Engineer: The target is an FMN-dependent NADH-azoreductase from Hexacorallia: MARLFSLRNTRLLLKRTSNIPLFKHVGGIRSCSYISAFPGEVKSSDDLRKTEKRVQILHLNCSGSDEKSWTGIASKAFFKSYKEANPNHVIQEVNLWDKELLQYNLSHVASKMRMVTGQEIPGDRENITLVETMIKTLFSADKLVVSSPMWNFSIPYVLKQYIDCIVQPGLTFQETTTGPKGLVTGRPLLLVTSSGGDYTKEDMTKLDFQVPYLKVIFGFIGFTDVRHIYVNNTAHEERGQLLEYIDKAVNKEVKQF

The starting design is a 90-residue minibinder: MSREEMIEALEEFARRDPQRLFWAVVEYYREFVENNDDIDDIIEFAERILEVLEDALDSSFGDDDEYRDALEEFIDILRKALEKLRRRRR

Predicted complex (target, then binder):
Amino acid sequence: MARLFSLRNTRLLLKRTSNIPLFKHVGGIRSCSYISAFPGEVKSSDDLRKTEKRVQILHLNCSGSDEKSWTGIASKAFFKSYKEANPNHVIQEVNLWDKELLQYNLSHVASKMRMVTGQEIPGDRENITLVETMIKTLFSADKLVVSSPMWNFSIPYVLKQYIDCIVQPGLTFQETTTGPKGLVTGRPLLLVTSSGGDYTKEDMTKLDFQVPYLKVIFGFIGFTDVRHIYVNNTAHEERGQLLEYIDKAVNKEVKQF
Amino acid sequence: MSREEMIEALEEFARRDPQRLFWAVVEYYREFVENNDDIDDIIEFAERILEVLEDALDSSFGDDDEYRDALEEFIDILRKALEKLRRRRR
Repeated sequence: MARLFSLRNTRLLLKRTSNIPLFKHVGGIRSCSYISAFPGEVKSSDDLRKTEKRVQILHLNCSGSDEKSWTGIASKAFFKSYKEANPNHVIQEVNLWDKELLQYNLSHVASKMRMVTGQEIPGDRENITLVETMIKTLFSADKLVVSSPMWNFSIPYVLKQYIDCIVQPGLTFQETTTGPKGLVTGRPLLLVTSSGGDYTKEDMTKLDFQVPYLKVIFGFIGFTDVRHIYVNNTAHEERGQLLEYIDKAVNKEVKQF
Repeated sequence: MSREEMIEALEEFARRDPQRLFWAVVEYYREFVENNDDIDDIIEFAERILEVLEDALDSSFGDDDEYRDALEEFIDILRKALEKLRRRRR
């Protein structure tokens, strides 16, 4: 049986005594027979033997257009330099605008309850498998890159939809006696963002509901090493200066990411 | 968590954090069933959860239709689970 979300020895709450399908394998990934639910299969996460495993990078892309978005320009520049420095690394881009994401709602939780009580109906397994495969893809990545413009001081709704699907008790975080603990550990996160103004200035920081939120929610599930390429003042700076800034920021980050 | 701690948490979620209520029901029921072989204890626990959900439904009139629909659905699921458990006991 395929090891849902445990391909990298990550524990999924698999309990042999109850035989509950959602948590057949130990670790943060539930057991299902499915390997991938995303277009463009995620590369296999085999044994940790270095000669047989290539580093996997997942890029969650929320940009509208690479050529017209400063976020897209910066992320494209980053991956161009990254690939040149790391030709053996595998990069999978998921454009969240091109995905039909699950409308995560309380009916998905009902599917879980029906399965836990032995009352599965048609569609329940597919709903749960879709979410668990998204989480498996996240766990299979050695590094995560999230590119997102600032919309309405915050994130685009498709990124929030992705977050709501993958932030799952028992899979990406677990409750403990001292509070919740993230399970998606040991991986750096690179945020690539842009904005017309500079939201790092003291009088503007209170208006930023994008980067602080992203740091909180990804930190909540275990991303404690967070790096950031921030292209600011895009409404005020000349294009050449912004491109020069991006080149410097990208080159610095590729060396350390 | 003890059974009483689980029920108290569910009651608190029903009052203050309805989104977490349904997640907690799934996780607490699963955990209790996995760690308890006594069918009478499982029935009692399921009955306590059902009471929490029924009380939440009674107090939610005029609220979000999706929340009320989920309460009704979970109540139905638990009633059916109880029917199965009671038949196994007999």

Where does it sit?

Analyst: Binder helices 2 and 4 cover a largely hydrophobic helical face of the target, formed by Leu106, Val109, Ala110, Met113, Val116 and Thr117. Target Pro169 lies alongside, and target Arg114 and Glu175 make salt bridges. All structures and outcomes here are computed predictions, plausible but never measured.

Engineer: Swapped residues are always the binder's, and those they touch are the target's. Trp23 rests against Tyr104, Val109 and Pro169. Does the Trp23 to Met mutant bind less well than the starting design?

Analyst: No, about as well, by prediction, so the start remains the running best. The binder shifts, and Met23 trades Tyr104 for Gln168. New contacts elsewhere with target Pro169 and Glu175 may offset the lost ring.

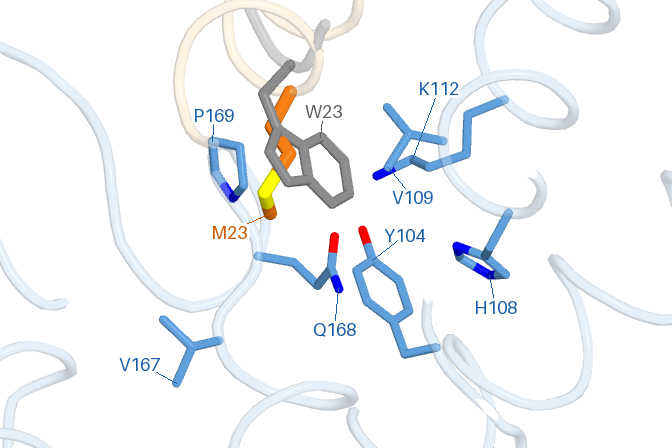
Trp23 to Met, with the old side chain gray, the new one orange, and target residues including Tyr104, Gln168 and Pro169 blue. The close-ups each come from a single predicted structure, whose polar contacts are dashed; the text goes by what most predictions agree on, which may be fewer bonds.

Engineer: Val26 touches Lys112 and Met113, while Glu34 grazes Ser18 and Ile20. What's the verdict on Val26 to Trp with Glu34 to Ile?

Analyst: Unfavourable, with weaker predicted binding. Trp26 adds Val116, Ile34 has no stable partner, and the binder moves. The bulky ring may crowd the interface, but either swap could be responsible.

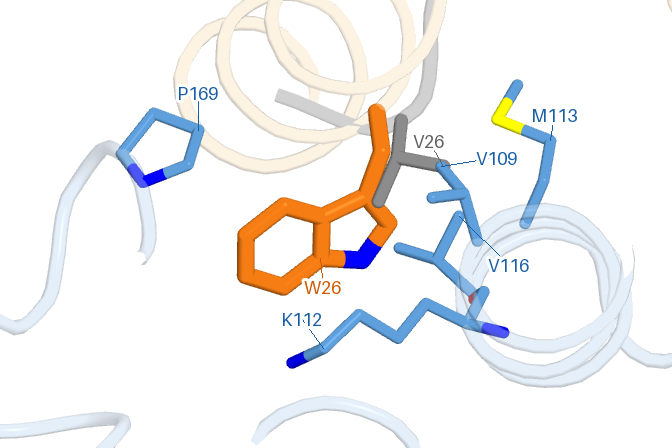
Val26 to Trp beside target Lys112, Met113 and Val116.

Engineer: Glu27 brushes Pro169, and Phe74 covers Val109, Ala110 and Met113. Ile77 meets Met113, Arg114 and Thr117, with a backbone hydrogen bond to Gln119. Should Glu27 to Asp, Phe74 to Leu and Ile77 to Phe together be considered a downgrade?

Analyst: Yes, a large predicted downgrade. The mutant cannot be placed reliably, so its contacts are unknown. A ring may not fit at 77, though the three effects can't be separated.

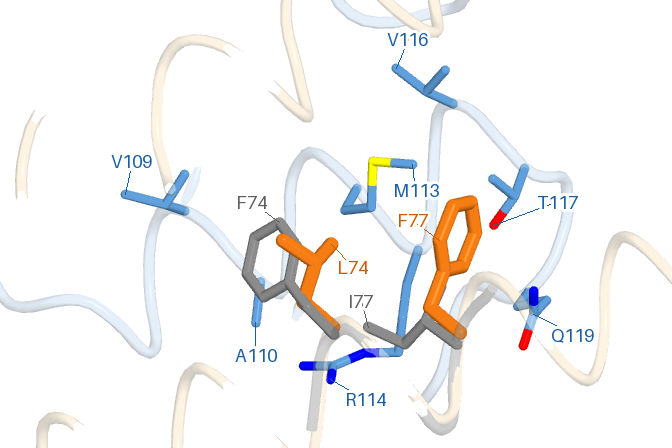
Ile77 to Phe and Phe74 to Leu, overlaid on the earlier pose, near target Val109, Met113 and Arg114.

Engineer: Is binding impaired by changing only that isoleucine, Ile77 to Gly?

Analyst: Yes, severely, in the prediction, and again no trustworthy placement emerges. Glycine removes the side chain lying against target Met113 and probably loosens the binder's helix too.

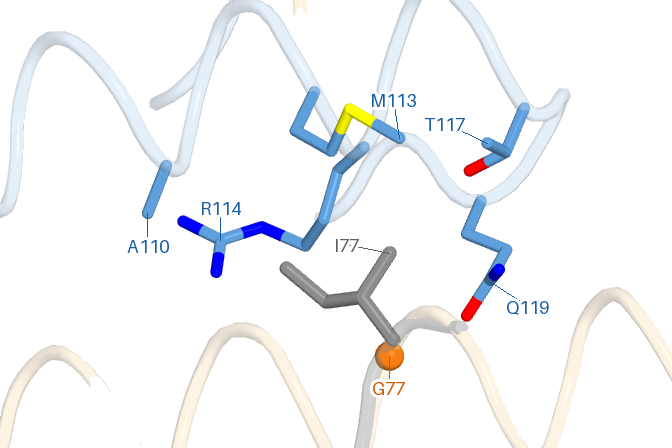
Ile77 to Gly, overlaid on the earlier pose, near target Met113, Arg114 and Thr117.

Engineer: Back to Trp23 on Pro169, and Val26 and Phe74 on Met113. Does the mutant with Trp23 to Met, Val26 to Pro and Phe74 to Leu bind less well than the running best?

Analyst: No, it's predicted to bind better, and becomes the running best. Met23 touches Gln168 and Pro169, Pro26 adds Val109, and Leu74 keeps Val109 and Met113. The binder resettles, bringing its Met1 to Glu175 and Thr176, and its Glu5 to Thr177. Smaller nonpolar side chains may nest better together, although proline usually strains a helix. No single swap can take the credit.

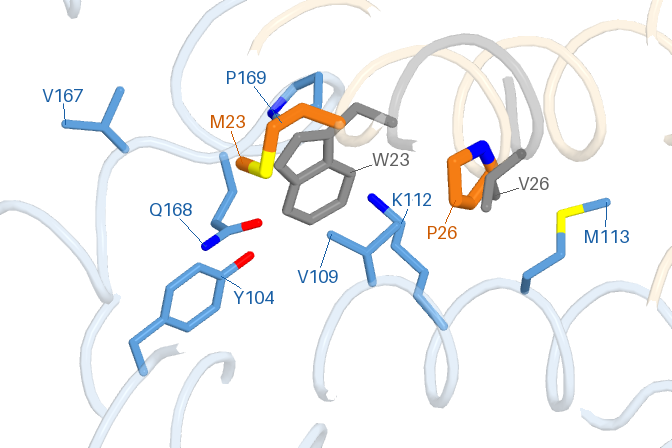
Trp23 to Met and Val26 to Pro among target Val109, Met113, Gln168 and Pro169.

Engineer: Phe22 now lies on Leu106 and Val109. Glu73 touches Ala110 and forms a salt bridge with Arg114. What's the verdict on Phe22 to Leu with Glu73 to Asp?

Analyst: Neutral. Predicted binding is essentially unchanged, and neither is kept. Leu22 holds both partners, suggesting that a ring is optional there. The shorter Asp73 loses the bridge and only skims Ala110.

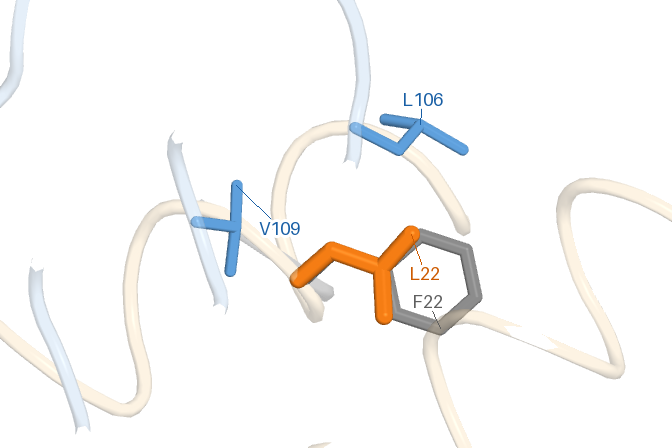
Phe22 to Leu against target Leu106 and Val109.

Engineer: Met1, in a loop, contacts Glu175 and Thr176, and Tyr67 contacts Leu106. Is Met1 to Ala with Tyr67 to Phe a downgrade?

Analyst: Yes, a predicted downgrade. Phe67 keeps Leu106, but Ala1 merely grazes Gln174. The binder shifts, gaining some contacts while its Arg20 loses a salt bridge to Glu175. Shortening the methionine may release that edge, though it isn't tested alone.

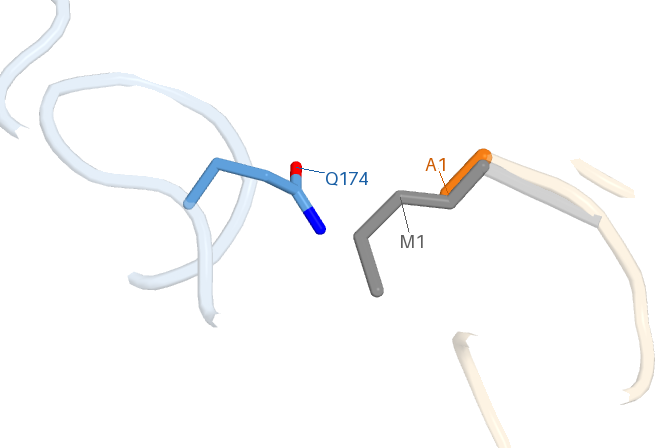
Met1 to Ala near target Gln174, with the old binder overlaid on the new pose.

Engineer: Tyr29 spans Met113, Val116 and Thr117, Val33 touches Leu22, and Leu74 sits on Val109 and Met113. Is binding impaired by Tyr29 to Ile, Val33 to Met and Leu74 to Arg?

Analyst: Yes, modelled binding is greatly impaired. In a shifted pose, Ile29 retains only Val116, and Met33 reaches Leu7 and Phe23. Arg74 touches Ala110 and Met113 and hydrogen-bonds to Leu106's backbone. That bond probably can't repay putting a charge on a hydrophobic face, and the lost tyrosine packing may also hurt.

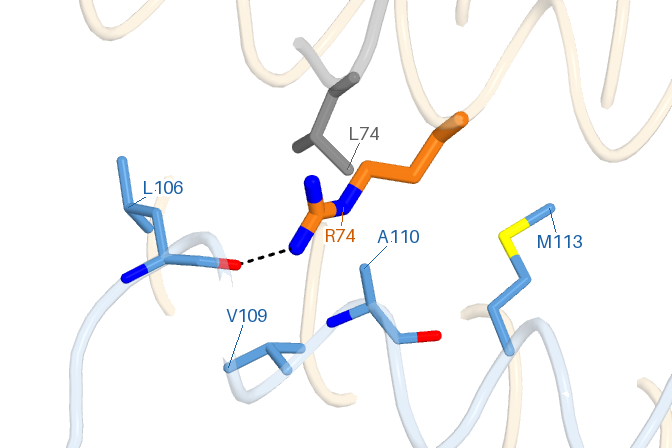
Leu74 to Arg among target Leu106, Val109, Ala110 and Met113.

Engineer: Lys84 hydrogen-bonds to the backbone of Gly118. Does the Lys84 to Arg mutant bind less well than the running best?

Analyst: No, it's expected to bind about as well, so lysine stays. Despite a shift in pose, arginine makes the same bond, so either donor seems to serve.

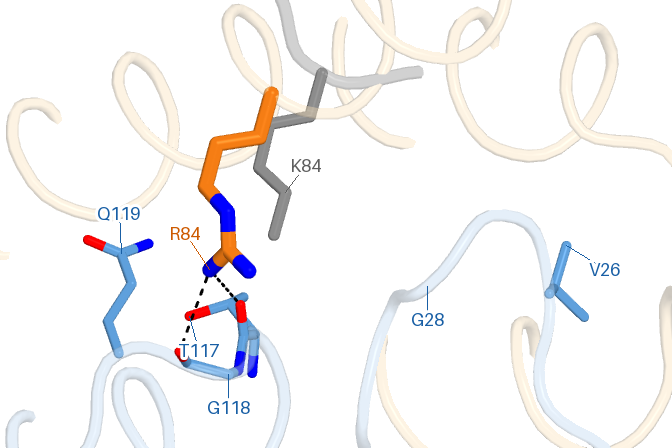
Lys84 to Arg near target Thr117, Gly118 and Gln119.

Engineer: Glu73 still pairs with Arg114. What's the verdict on Glu73 to Asp alone?

Analyst: Neutral. Computed binding holds, and glutamate stays. The bridge again disappears, so it probably contributes little, perhaps because water competes for both charges.

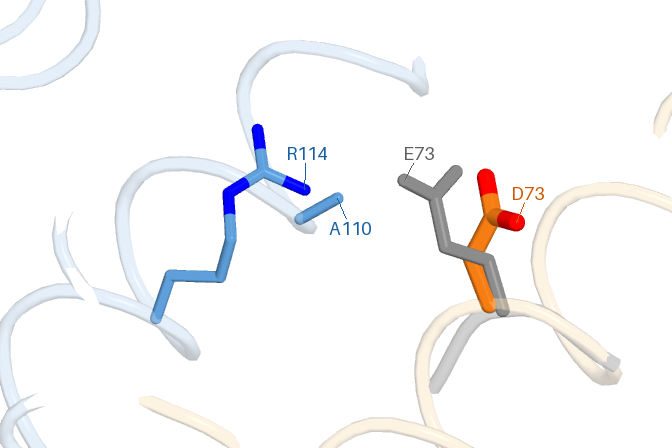
Glu73 to Asp beside target Ala110 and Arg114.

Engineer: Met23 lies against Gln168 and Pro169. Should Met23 to Tyr be considered a downgrade?

Analyst: Yes, a downgrade in predicted binding. Tyr23 reaches Tyr104, Val109 and Pro169, as tryptophan did, while the binder moves and its Met1 leaves Thr176. Since tryptophan and methionine tie in the starting design, a ring may be a drawback only in the newer arrangement.

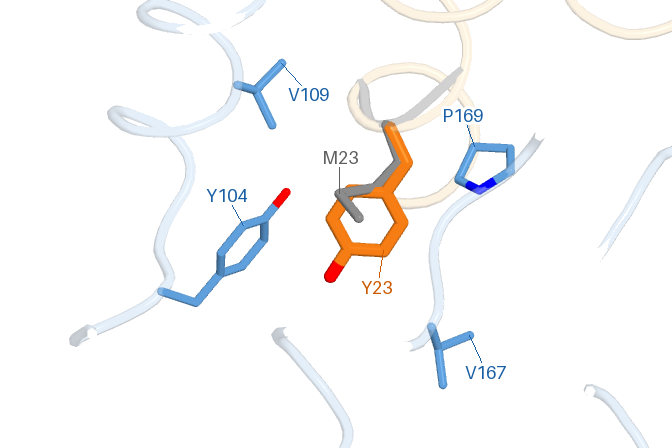
Met23 to Tyr near target Tyr104, Val109 and Pro169, with the old binder overlaid on the new pose.

Engineer: Ala9, in helix 1, has no lasting contact, and Ala70, in helix 4, touches Leu106. Is binding impaired by Ala9 to Leu with Ala70 to Val?

Analyst: Not at all; it's predicted to be enhanced, making this the running best. Leu9 brushes Glu175 and Thr176, and Val70 stays on Leu106. Extra nonpolar bulk may fill small gaps, but the contacts change too little to explain the gain.

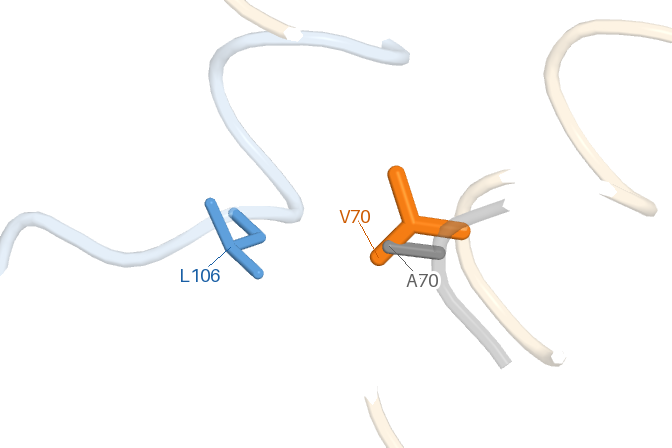
Ala70 to Val against target Leu106.

Engineer: Phe13 touches Glu175, Pro26 meets Val109, Lys112 and Met113, and Glu66 rests on Leu106. Does the mutant with Phe13 to Tyr, Pro26 to Phe and Glu66 to Val bind less well?

Analyst: Yes, far less well, by prediction. Tyr13 adds a hydrogen bond to Glu175, and Phe26 trades Val109 for Tyr34 and Val116. Val66 hardly reaches Leu106, and binder Met1 loses Glu175 and Thr176. A ring at 26 is again a suspect, though never isolated.

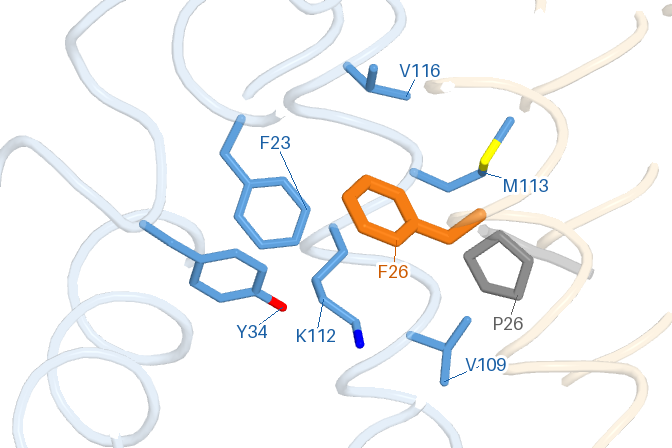
Pro26 to Phe among target Tyr34, Lys112, Met113 and Val116.

Engineer: Ala24, in helix 2, has no regular partner. What's the verdict on Ala24 to Asn?

Analyst: Favourable: predicted binding improves, giving a new running best. Asn24 nestles against Pro169 and Glu175 and hydrogen-bonds to the latter. As the binder adjusts, its Tyr67 gains Leu106 and its Met1 leaves Glu175. An amide donating to a carboxylate plausibly explains the benefit.

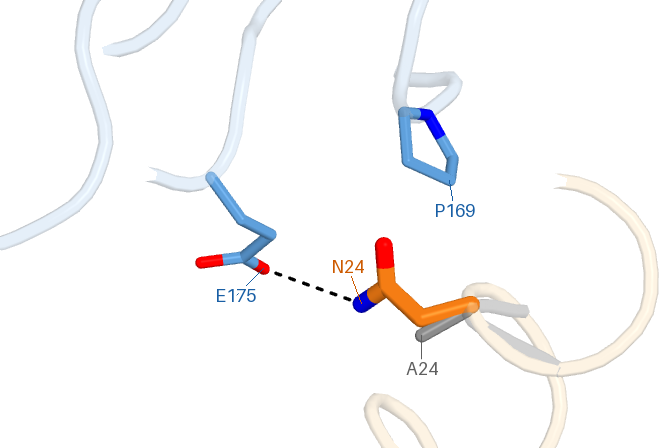
Ala24 to Asn beside target Pro169 and Glu175, with the old binder overlaid on the new pose.

Engineer: Arg30 lies along Ile35 and Val116, and Tyr67 on Leu106. Is Arg30 to Lys with Tyr67 to His a downgrade?

Analyst: No, essentially a lateral move in the prediction, so neither is kept. The pose changes, and Lys30 touches Tyr34 and Val116 and hydrogen-bonds to Ser31's backbone. That may balance His67 losing Leu106.

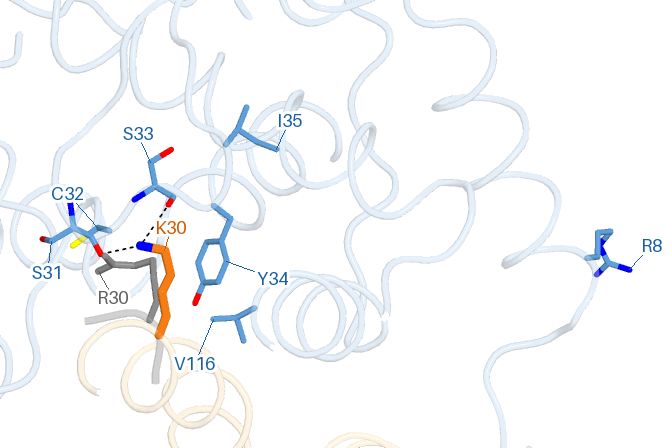
Arg30 to Lys near target Ser31, Tyr34, Ile35 and Val116.

Engineer: Which design is best overall?

Analyst: The one carrying Ala9 to Leu, Trp23 to Met, Ala24 to Asn, Val26 to Pro, Ala70 to Val and Phe74 to Leu. It has a confidently modelled interface and is predicted to bind far better than the start: MSREEMIELLEEFARRDPQRLFMNVPEYYREFVENNDDIDDIIEFAERILEVLEDALDSSFGDDDEYRDVLEELIDILRKALEKLRRRRR

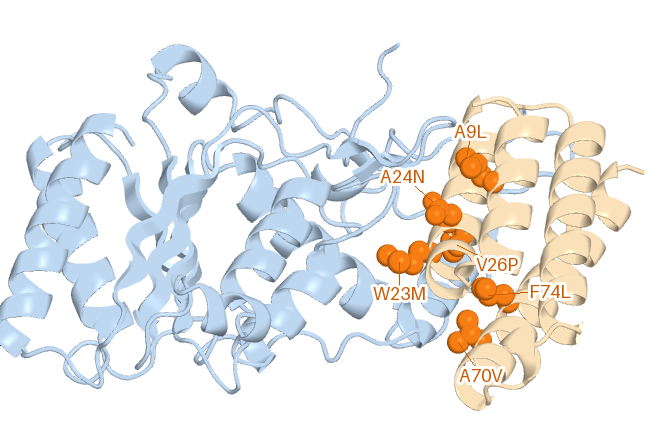
The final complex, with the target pale blue, the binder pale orange and side chains that differ from the start as orange spheres.

Engineer: What does this target want from a binder?

Analyst: The predictions favour moderately sized nonpolar side chains over the target's Leu106, Val109 and Met113 face: binder Ile77, along with Pro26, Val70 and Leu74, which are supported only in combinations. Binder Tyr29 extends that cover. Around target Pro169 and Glu175, they favour flexible Met23 and hydrogen-bonding Asn24, with binder Met1 and Leu9 nearby.

They tolerate leucine at binder position 22, aspartate at 73 and arginine at 84. They disfavour glycine at 77 and tyrosine at 23. Less certainly, because those swaps come in groups, they also disfavour rings at 26 or 77, a positive charge at 74, and trimming Met1 or Tyr29.